The target was an HPt domain-containing protein from Cyclobacteriaceae.

Target sequence: MEKNYTNIDFTKIEEMVEDDVDFRNQLLDAIEIAVEELETTYLKGIENKDSNSIKLARHKIKPTLGLFGLHRLSNILSEGKKIMEEGNFNSCLEGHMEDFKKATNAVLKDVREYRE

Starting nanobody, numbered sequentially rather than by an antibody scheme: EVQLVESGGGLVQPGGSLRLSCAASGVTLSDSGFGWFRQAPGKGREFVATHSIRDGRERTNYADSVKGRFTISRDNAGNSVYLQMNSLRAEDTAVYYCLFVPRRTRGDKRSYLYWGQGTQVTVSS

This is the structural model for those sequences.
């Protein structure tokens, strides 16, 4: 029984890389960068009410969410999509943004702890 | 701009073969990892094969379901990666994607996972 990570599924990474530590670290670096870029561009898109930037940010991260099991973050993005499709940038969106920040930070924390 | 373009998919009978190609532009393949993944209808994207090179050493890894039937390779001169698929089965039907994991370059804020658009492989009688 190893550490229990809930924000990212590291077994997906391990089955890809096995004992190739350099490839594993490259992949972890790439995931961190992708999540950090998502956080910046998604929140900026919401702040600027730029629906195209928001859609692009979701589109870019989508394969990463599914492949590496970022289910909490994926669910929160789906909820945000519903809120925005109802045509509102209101106070419900403000709570969504806080949940989103928590979810991205949780993924990054899990990655850092996994590296040790 | 990094672009990955998959090709080589199609309709094939069980027991047949296909060769998928993934042409990369905007990056150099040396010192990078890459892989092939697939997504069947109604399922999540799953690992198929990976290939990495570090200091001239090649490492390959395959999902158990494809071992002995699929072979991953790369052509650094042509900046391309390949998946040779033999003895195809109905359960291999999926959209196949290539993944490229570049080494981060200094100052490149947008360096992250790159995925191709996918190529459909259908194995049916």
């Amino acid at each position: 029984m190893e550490k229990n990570y809930t924000n990212i599924d590291f077994t997906k990474i391990e089955e890809m890389v096995e004992d190739d530590v350099d490839f594993r670290n490259q992949l972890l670096d790439a995931i961190e960068i992708a999540v950090e870029e998502l956080e910046t561009t998604y929140l900026k898109g919401i702040e600027n009410k730029d629906s195209n930037s928001i859609k692009l940010a979701r589109h870019k991260i989508k394969p990463t969410l599914g492949l590496f099991g970022l289910h909490r973050l994926s669910n929160i993005l789906s909820e945000g999509k519903k809120i925005m499709e109802e045509g509102n940038f209101n106070s419900c969106l403000e709570g969504h943004m806080e949940d989103f920040k928590k979810a991205t930070n949780a993924v990054l924390k899990d990655v850092r702890e996994y590296r040790e | 701009e990094v672009q990955l373009v998959e090709s080589g998919g199609g309709l094939v009978q069980p027991g047949g073969s296909l060769r998928l190609s993934c042409a990369a532009s905007g990056v150099t393949l040396s010192d990078s990892g890459f892989g092939w993944f697939r997504q069947a209808p109604g399922k999540g994207r799953e690992f198929v094969a990976t290939h990495s090179i570090r200091d001239g050493r090649e490492r390959t890894n395959y999902a158990d379901s494809v071992k002995g039937r699929f072979t991953i390779s790369r052509d650094n001169a042509g900046n391309s990666v390949y998946l040779q698929m033999n003895s195809l089965r109905a359960e291999d039907t999926a959209v196949y994607y290539c993944l490229f994991v570049p080494r981060r370059t200094r100052g490149d804020k947008r360096s992250y996972l790159y995925w191709g658009q996918g190529t459909q492989v259908t194995v049916s009688s």

All structures and binding outcomes described here were predicted by computation, not measured.

## Trial 1: positions 50 and 112

The starting design served as the first reference. Its T50 hydrogen-bonded to the backbone of target M16 and lay against M16 and F23, while its Y112 touched target I33, A34 and E37. After changes of T to Q at position 50 and Y to F at position 112, the binder was predicted to hold the target more loosely. No reliable complex emerged, so neither change could be singled out, and both were dropped.

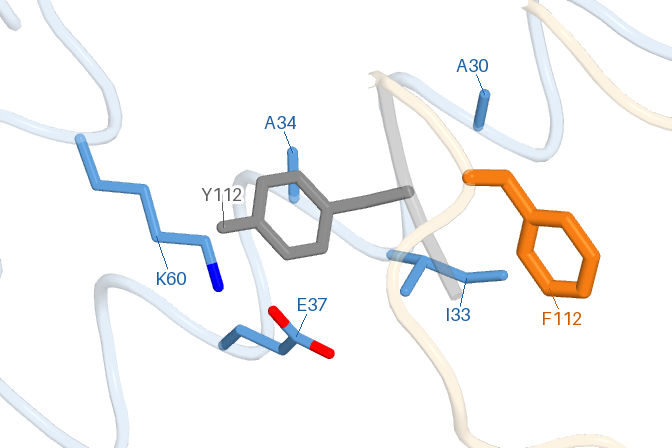
Y to F at position 112 near target I33, A34 and E37, with the old side chain gray, the new one orange and target residues blue. Here and below, any dashes link polar atoms that lie close in one sampled model; the text follows the consensus of the predictions, so the two can differ.

## Trial 2: positions 31, 52, 54 and 59

The changes were D to E at position 31, S to R at 52, R to K at 54 and R to Y at 59. Binder D31 had grazed target Q26, S52 had hydrogen-bonded to target D20 and touched F23, and R54 and R59 had met target D22 and D20, respectively. Predicted affinity stayed about level, and the reference stood. R52 and K54 formed salt bridges with target D20 and D22, while E31 and Y59 had no steady partners and binder V101 left target F23. Gains and losses may have cancelled.

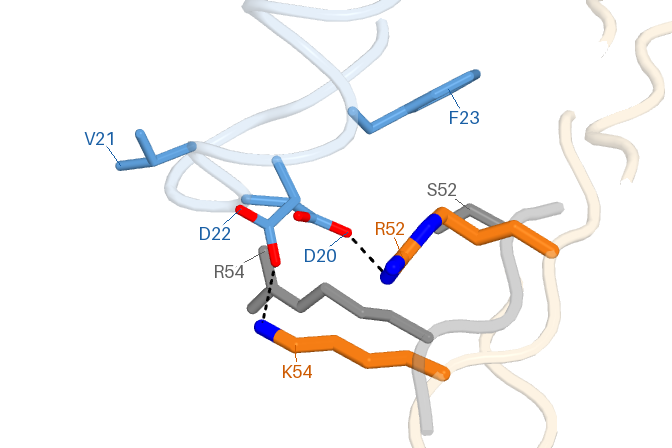
S to R at position 52 and R to K at 54, near target D20, D22 and F23.

## Trial 3: position 113

The change was L to M at position 113, in CDR3, where leucine had touched target A30 and T64. The modelled hold was neither tighter nor looser, so leucine stayed. Methionine reached target A30, I31 and F68, apparently exchanging one nonpolar fit for a comparable one.

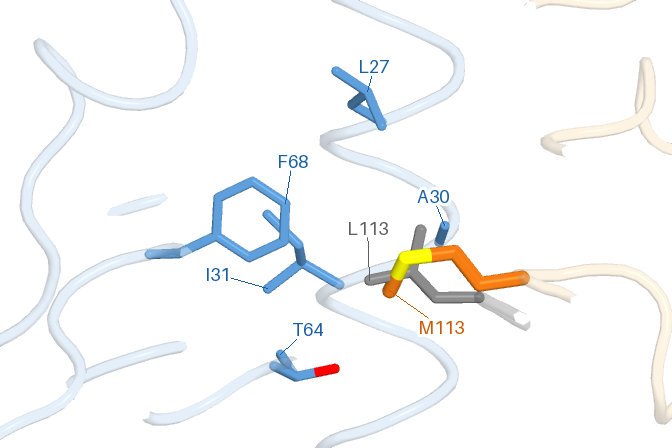
L to M at position 113, near target A30, I31, T64 and F68.

## Trial 4: position 103

Binder R103, in CDR3, had only brushed target D22 and Q26. Against the reference, R to Q at position 103 likely tied on predicted binding and was not kept. Glutamine merely grazed target Q26, suggesting that neither side chain contributed much.

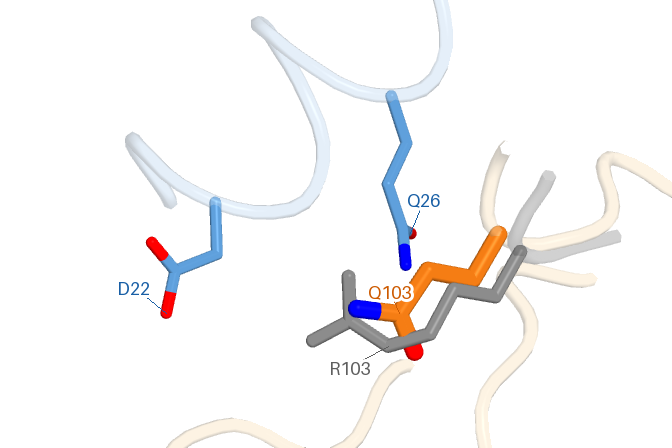
R to Q at position 103, near target D22 and Q26.

## Trial 5: positions 50 and 103

Binder T50 rested on target M16 and F23, and R103 lay at the fringe of the interface. When T to G at position 50 and R to L at 103 were introduced, predicted binding weakened, and the reference stood. The complex was too uncertain to read. Glycine cannot supply threonine's side-chain hydrogen bond or packing, and both variants at 50 had lost ground, which implicated that position without isolating it.

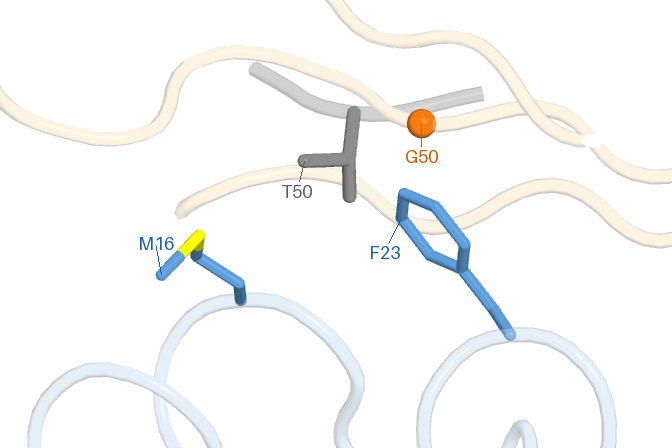
T to G at position 50, near target M16 and F23.

## Trial 6: positions 54 and 59

In CDR2, R54 and R59 lay against target D22 and D20. The binder with R to L at position 54 and R to Y at 59 was expected to bind less avidly than the reference and was discarded. It had no dependable placement on the target. Removing two positive charges beside an acidic patch was a plausible cause, since trial 2 had tolerated Y59 with R52 and K54 present.

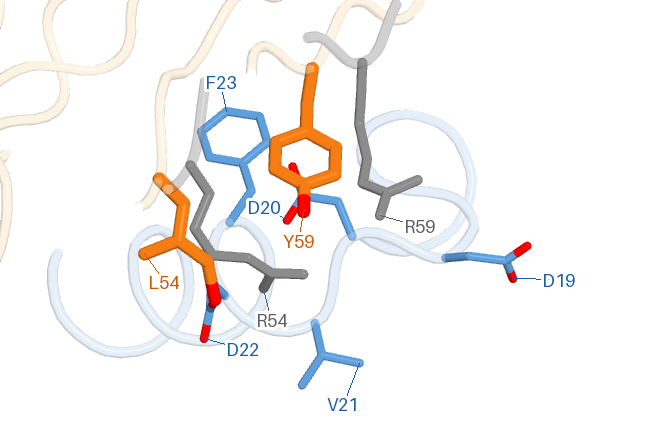
R to L at position 54 and R to Y at 59, near target D19, D20 and D22.

## Trial 7: positions 54 and 111

Binder R54 touched target D22, while S111 scarcely reached target I33. After R to H at position 54 and S to Y at 111, the binder was predicted to hold on more tightly and became the reference. Histidine kept the D22 contact, and tyrosine spread over target D29, A30 and I33, although binder Y112 left I33. The ring's broader coverage of the helix may have helped, but neither change was tested alone.

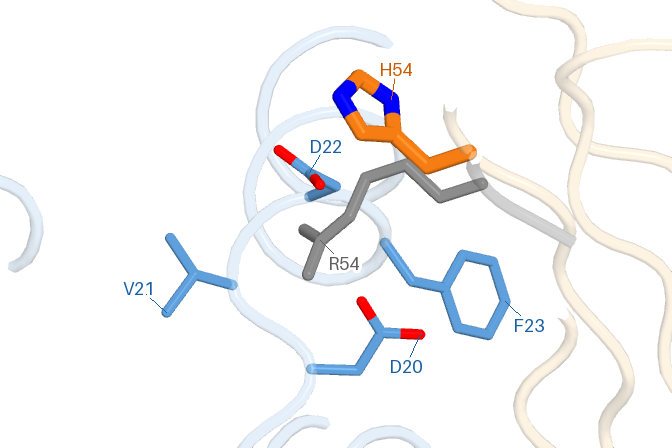
R to H at position 54, near target D20, D22 and F23.

## Trial 8: positions 59, 103, 109 and 112

The changes were R to D at position 59, R to H at 103, K to F at 109 and Y to D at 112. In the new reference, R59 formed a salt bridge with target D19 and touched D20, Y112 met target E37 and K60, and R103 and K109 grazed target Q26 and I33. Computed affinity fell, and the variant was dropped. D59 sat near target D20 and D112 near target E37, while positions 103 and 109 offered little contact. Repulsion between like charges probably outweighed a new salt bridge from D112 to target K60.

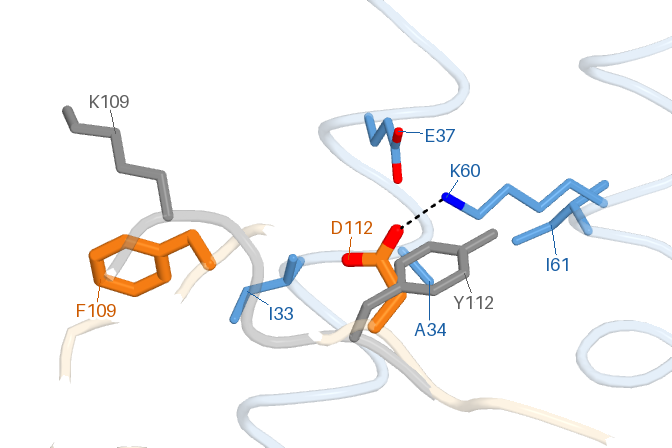
Y to D at position 112 and K to F at 109, near target I33, E37 and K60.

## Trial 9: position 102

The change was P to L at position 102, a CDR3 site without steady target contact. The predicted hold was tighter, and this variant became the reference. Leucine made no steady contact either, but binder R110 and Y112 gained target I33 as Y111 left D29 and I33. Releasing proline's backbone constraint may have let the loop settle more favorably.

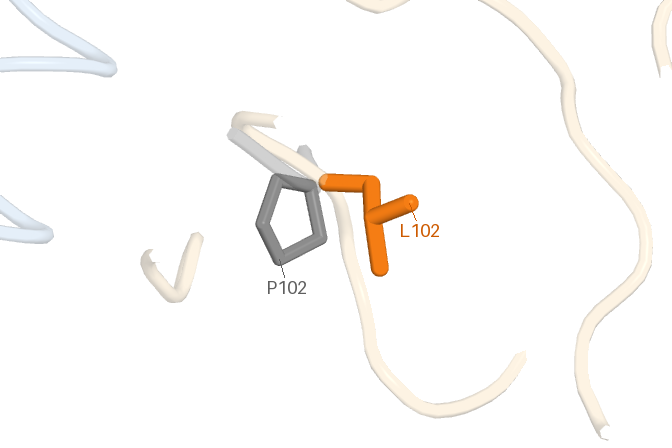
P to L at position 102, with no target residue close enough to draw.

## Trial 10: positions 54 and 101

Binder H54 now touched target D22 and F23 and hydrogen-bonded to Q26, while V101 nestled against target F23, Q26 and L27. Against the reference, H to T at position 54 with V to S at 101 likely lost on predicted binding, by a wide margin, and was rejected. Threonine kept target D22 and hydrogen-bonded to D20, but serine hardly reached valine's partners. A small polar group probably suited that largely nonpolar patch poorly, though the change at 54 could have contributed.

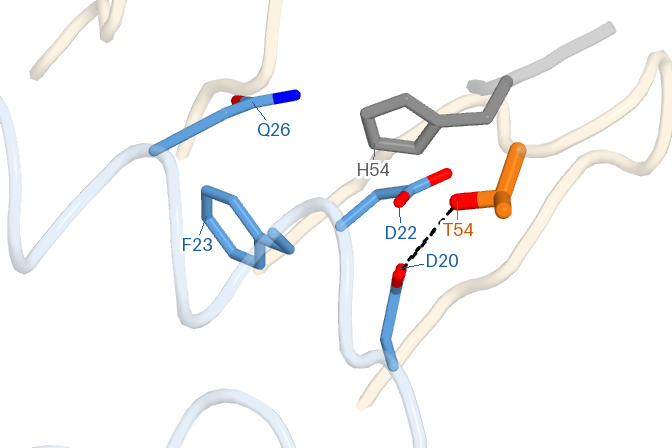
H to T at position 54, near target D20, D22, F23 and Q26.

## Trial 11: positions 28 and 29

Neither T28 nor L29, in CDR1, had steady target contact. When T to N at position 28 and L to A at 29 were introduced, predicted binding was essentially unchanged, and the reference stood. Both new residues stayed off the target, which probably explained the tie, although binder R59 lost its salt bridge to target D19.

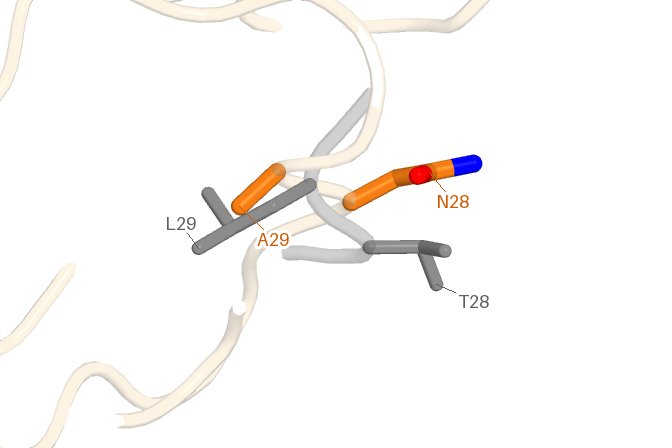
T to N at position 28 and L to A at 29, with no target residue close enough to draw.

## Trial 12: positions 59 and 101

Binder R59 engaged target D19 and D20, and V101 met target F23, Q26 and L27. The binder with R to Q at position 59 and V to N at 101 was expected to bind far less avidly and was set aside. Glutamine still touched D20 but lost the D19 salt bridge. Asparagine hydrogen-bonded to the Q26 backbone but gave up F23 and L27. Because trial 11 had lost the same bridge without evident cost, polarity at 101 was the likelier cause.

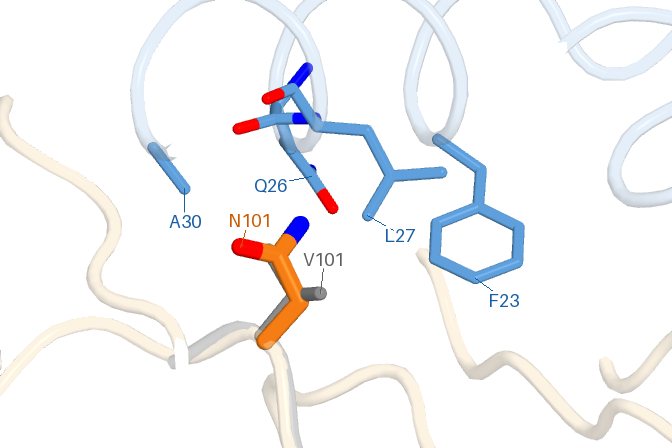
V to N at position 101, near target F23, Q26 and L27.

## Trial 13: positions 33, 52, 101 and 111

The changes were G to F at position 33, S to D at 52, V to Y at 101 and Y to Q at 111. Binder G33 had skimmed target F23 and Q26, which V101 also touched, while S52 and Y111 had hydrogen-bonded to target D20 and Q26, respectively. After these changes, the binder was predicted to hold on far more loosely, and none was kept. No trustworthy complex was obtained. Crowding by the new rings and repulsion between D52 and target D20 were both possible.

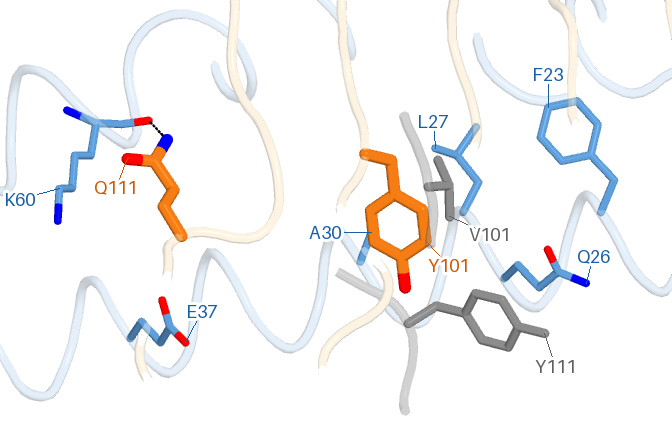
V to Y at position 101 and Y to Q at 111, near target F23, Q26, L27 and A30.

## Trial 14: positions 53, 54, 112 and 113

The changes were I to R at position 53, H to S at 54, Y to F at 112 and L to M at 113. Binder I53 had no steady partner, H54 met target D22, F23 and Q26, Y112 touched target I33, and L113 touched target A30 and I31. Predicted affinity rose, making this variant the reference. S54 hydrogen-bonded to target D22, F112 kept I33, M113 added target L27 and T64, and R53 made no steady contact. Binder Y111 also gained a backbone-to-backbone hydrogen bond with target A30. Since M113 alone had tied in trial 3, any benefit from it probably depended on its surroundings.

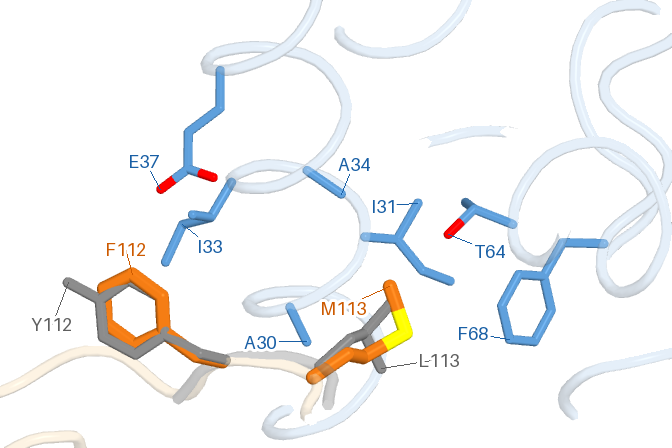
L to M at position 113 and Y to F at 112, near target A30, I31, I33 and T64.

## Trial 15: positions 34 and 112

The changes were F to S at position 34, which had grazed target F23, and F to V at 112, which had rested on target I33. The predicted hold was tighter, and both were kept. Each new residue retained its predecessor's contact. The backbone of binder G33 gained a hydrogen bond to target Q26, while N61 lost one to target E15 and V101 left target F23 and L27. The smaller side chains may have let the binder reseat, but the contacts did not clearly explain the gain.

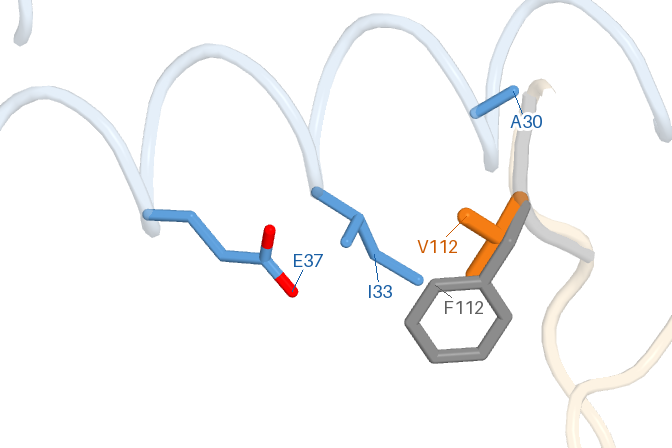
F to V at position 112, near target A30, I33 and E37.

## What the predictions favored

The trial 15 design was the best overall and was predicted to bind far better than the start. It carried S34, R53, S54, L102, Y111, V112 and M113 in place of the original residues.

Final sequence: EVQLVESGGGLVQPGGSLRLSCAASGVTLSDSGSGWFRQAPGKGREFVATHSRSDGRERTNYADSVKGRFTISRDNAGNSVYLQMNSLRAEDTAVYYCLFVLRRTRGDKRYVMYWGQGTQVTVSS

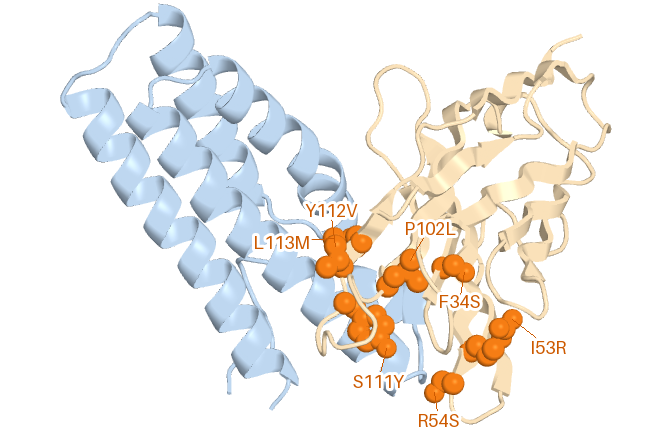
The final complex, with the target pale blue, the binder pale orange and side chains that differ from the start as orange spheres.

The predictions favored a binder that matched three parts of the target. Around target M16, P63 and L67, the framework aromatics F37, F47 and W115 packed alongside R45 and N61, although none was varied. Binder T50 hydrogen-bonded to the M16 backbone and appeared worth preserving.

At the acidic patch of target D19, D20 and D22, the favored side chains were hydrogen-bond donors or cations, here serines at binder positions 52 and 54 and arginine at 59.

Along the target helix from Q26 to E37, the predictions favored compact, nonpolar V101, aromatic Y111, and hydrophobic V112 and M113, with leucine preferred over proline at 102. Binder R104 and R110 paired with the helix's glutamates.

The changes to avoid, each inferred from combined changes, were polar or bulky residues at 101, replacement of T50, acidic residues at 52, 59 or 112, and removal of the positive charge facing the target's aspartates.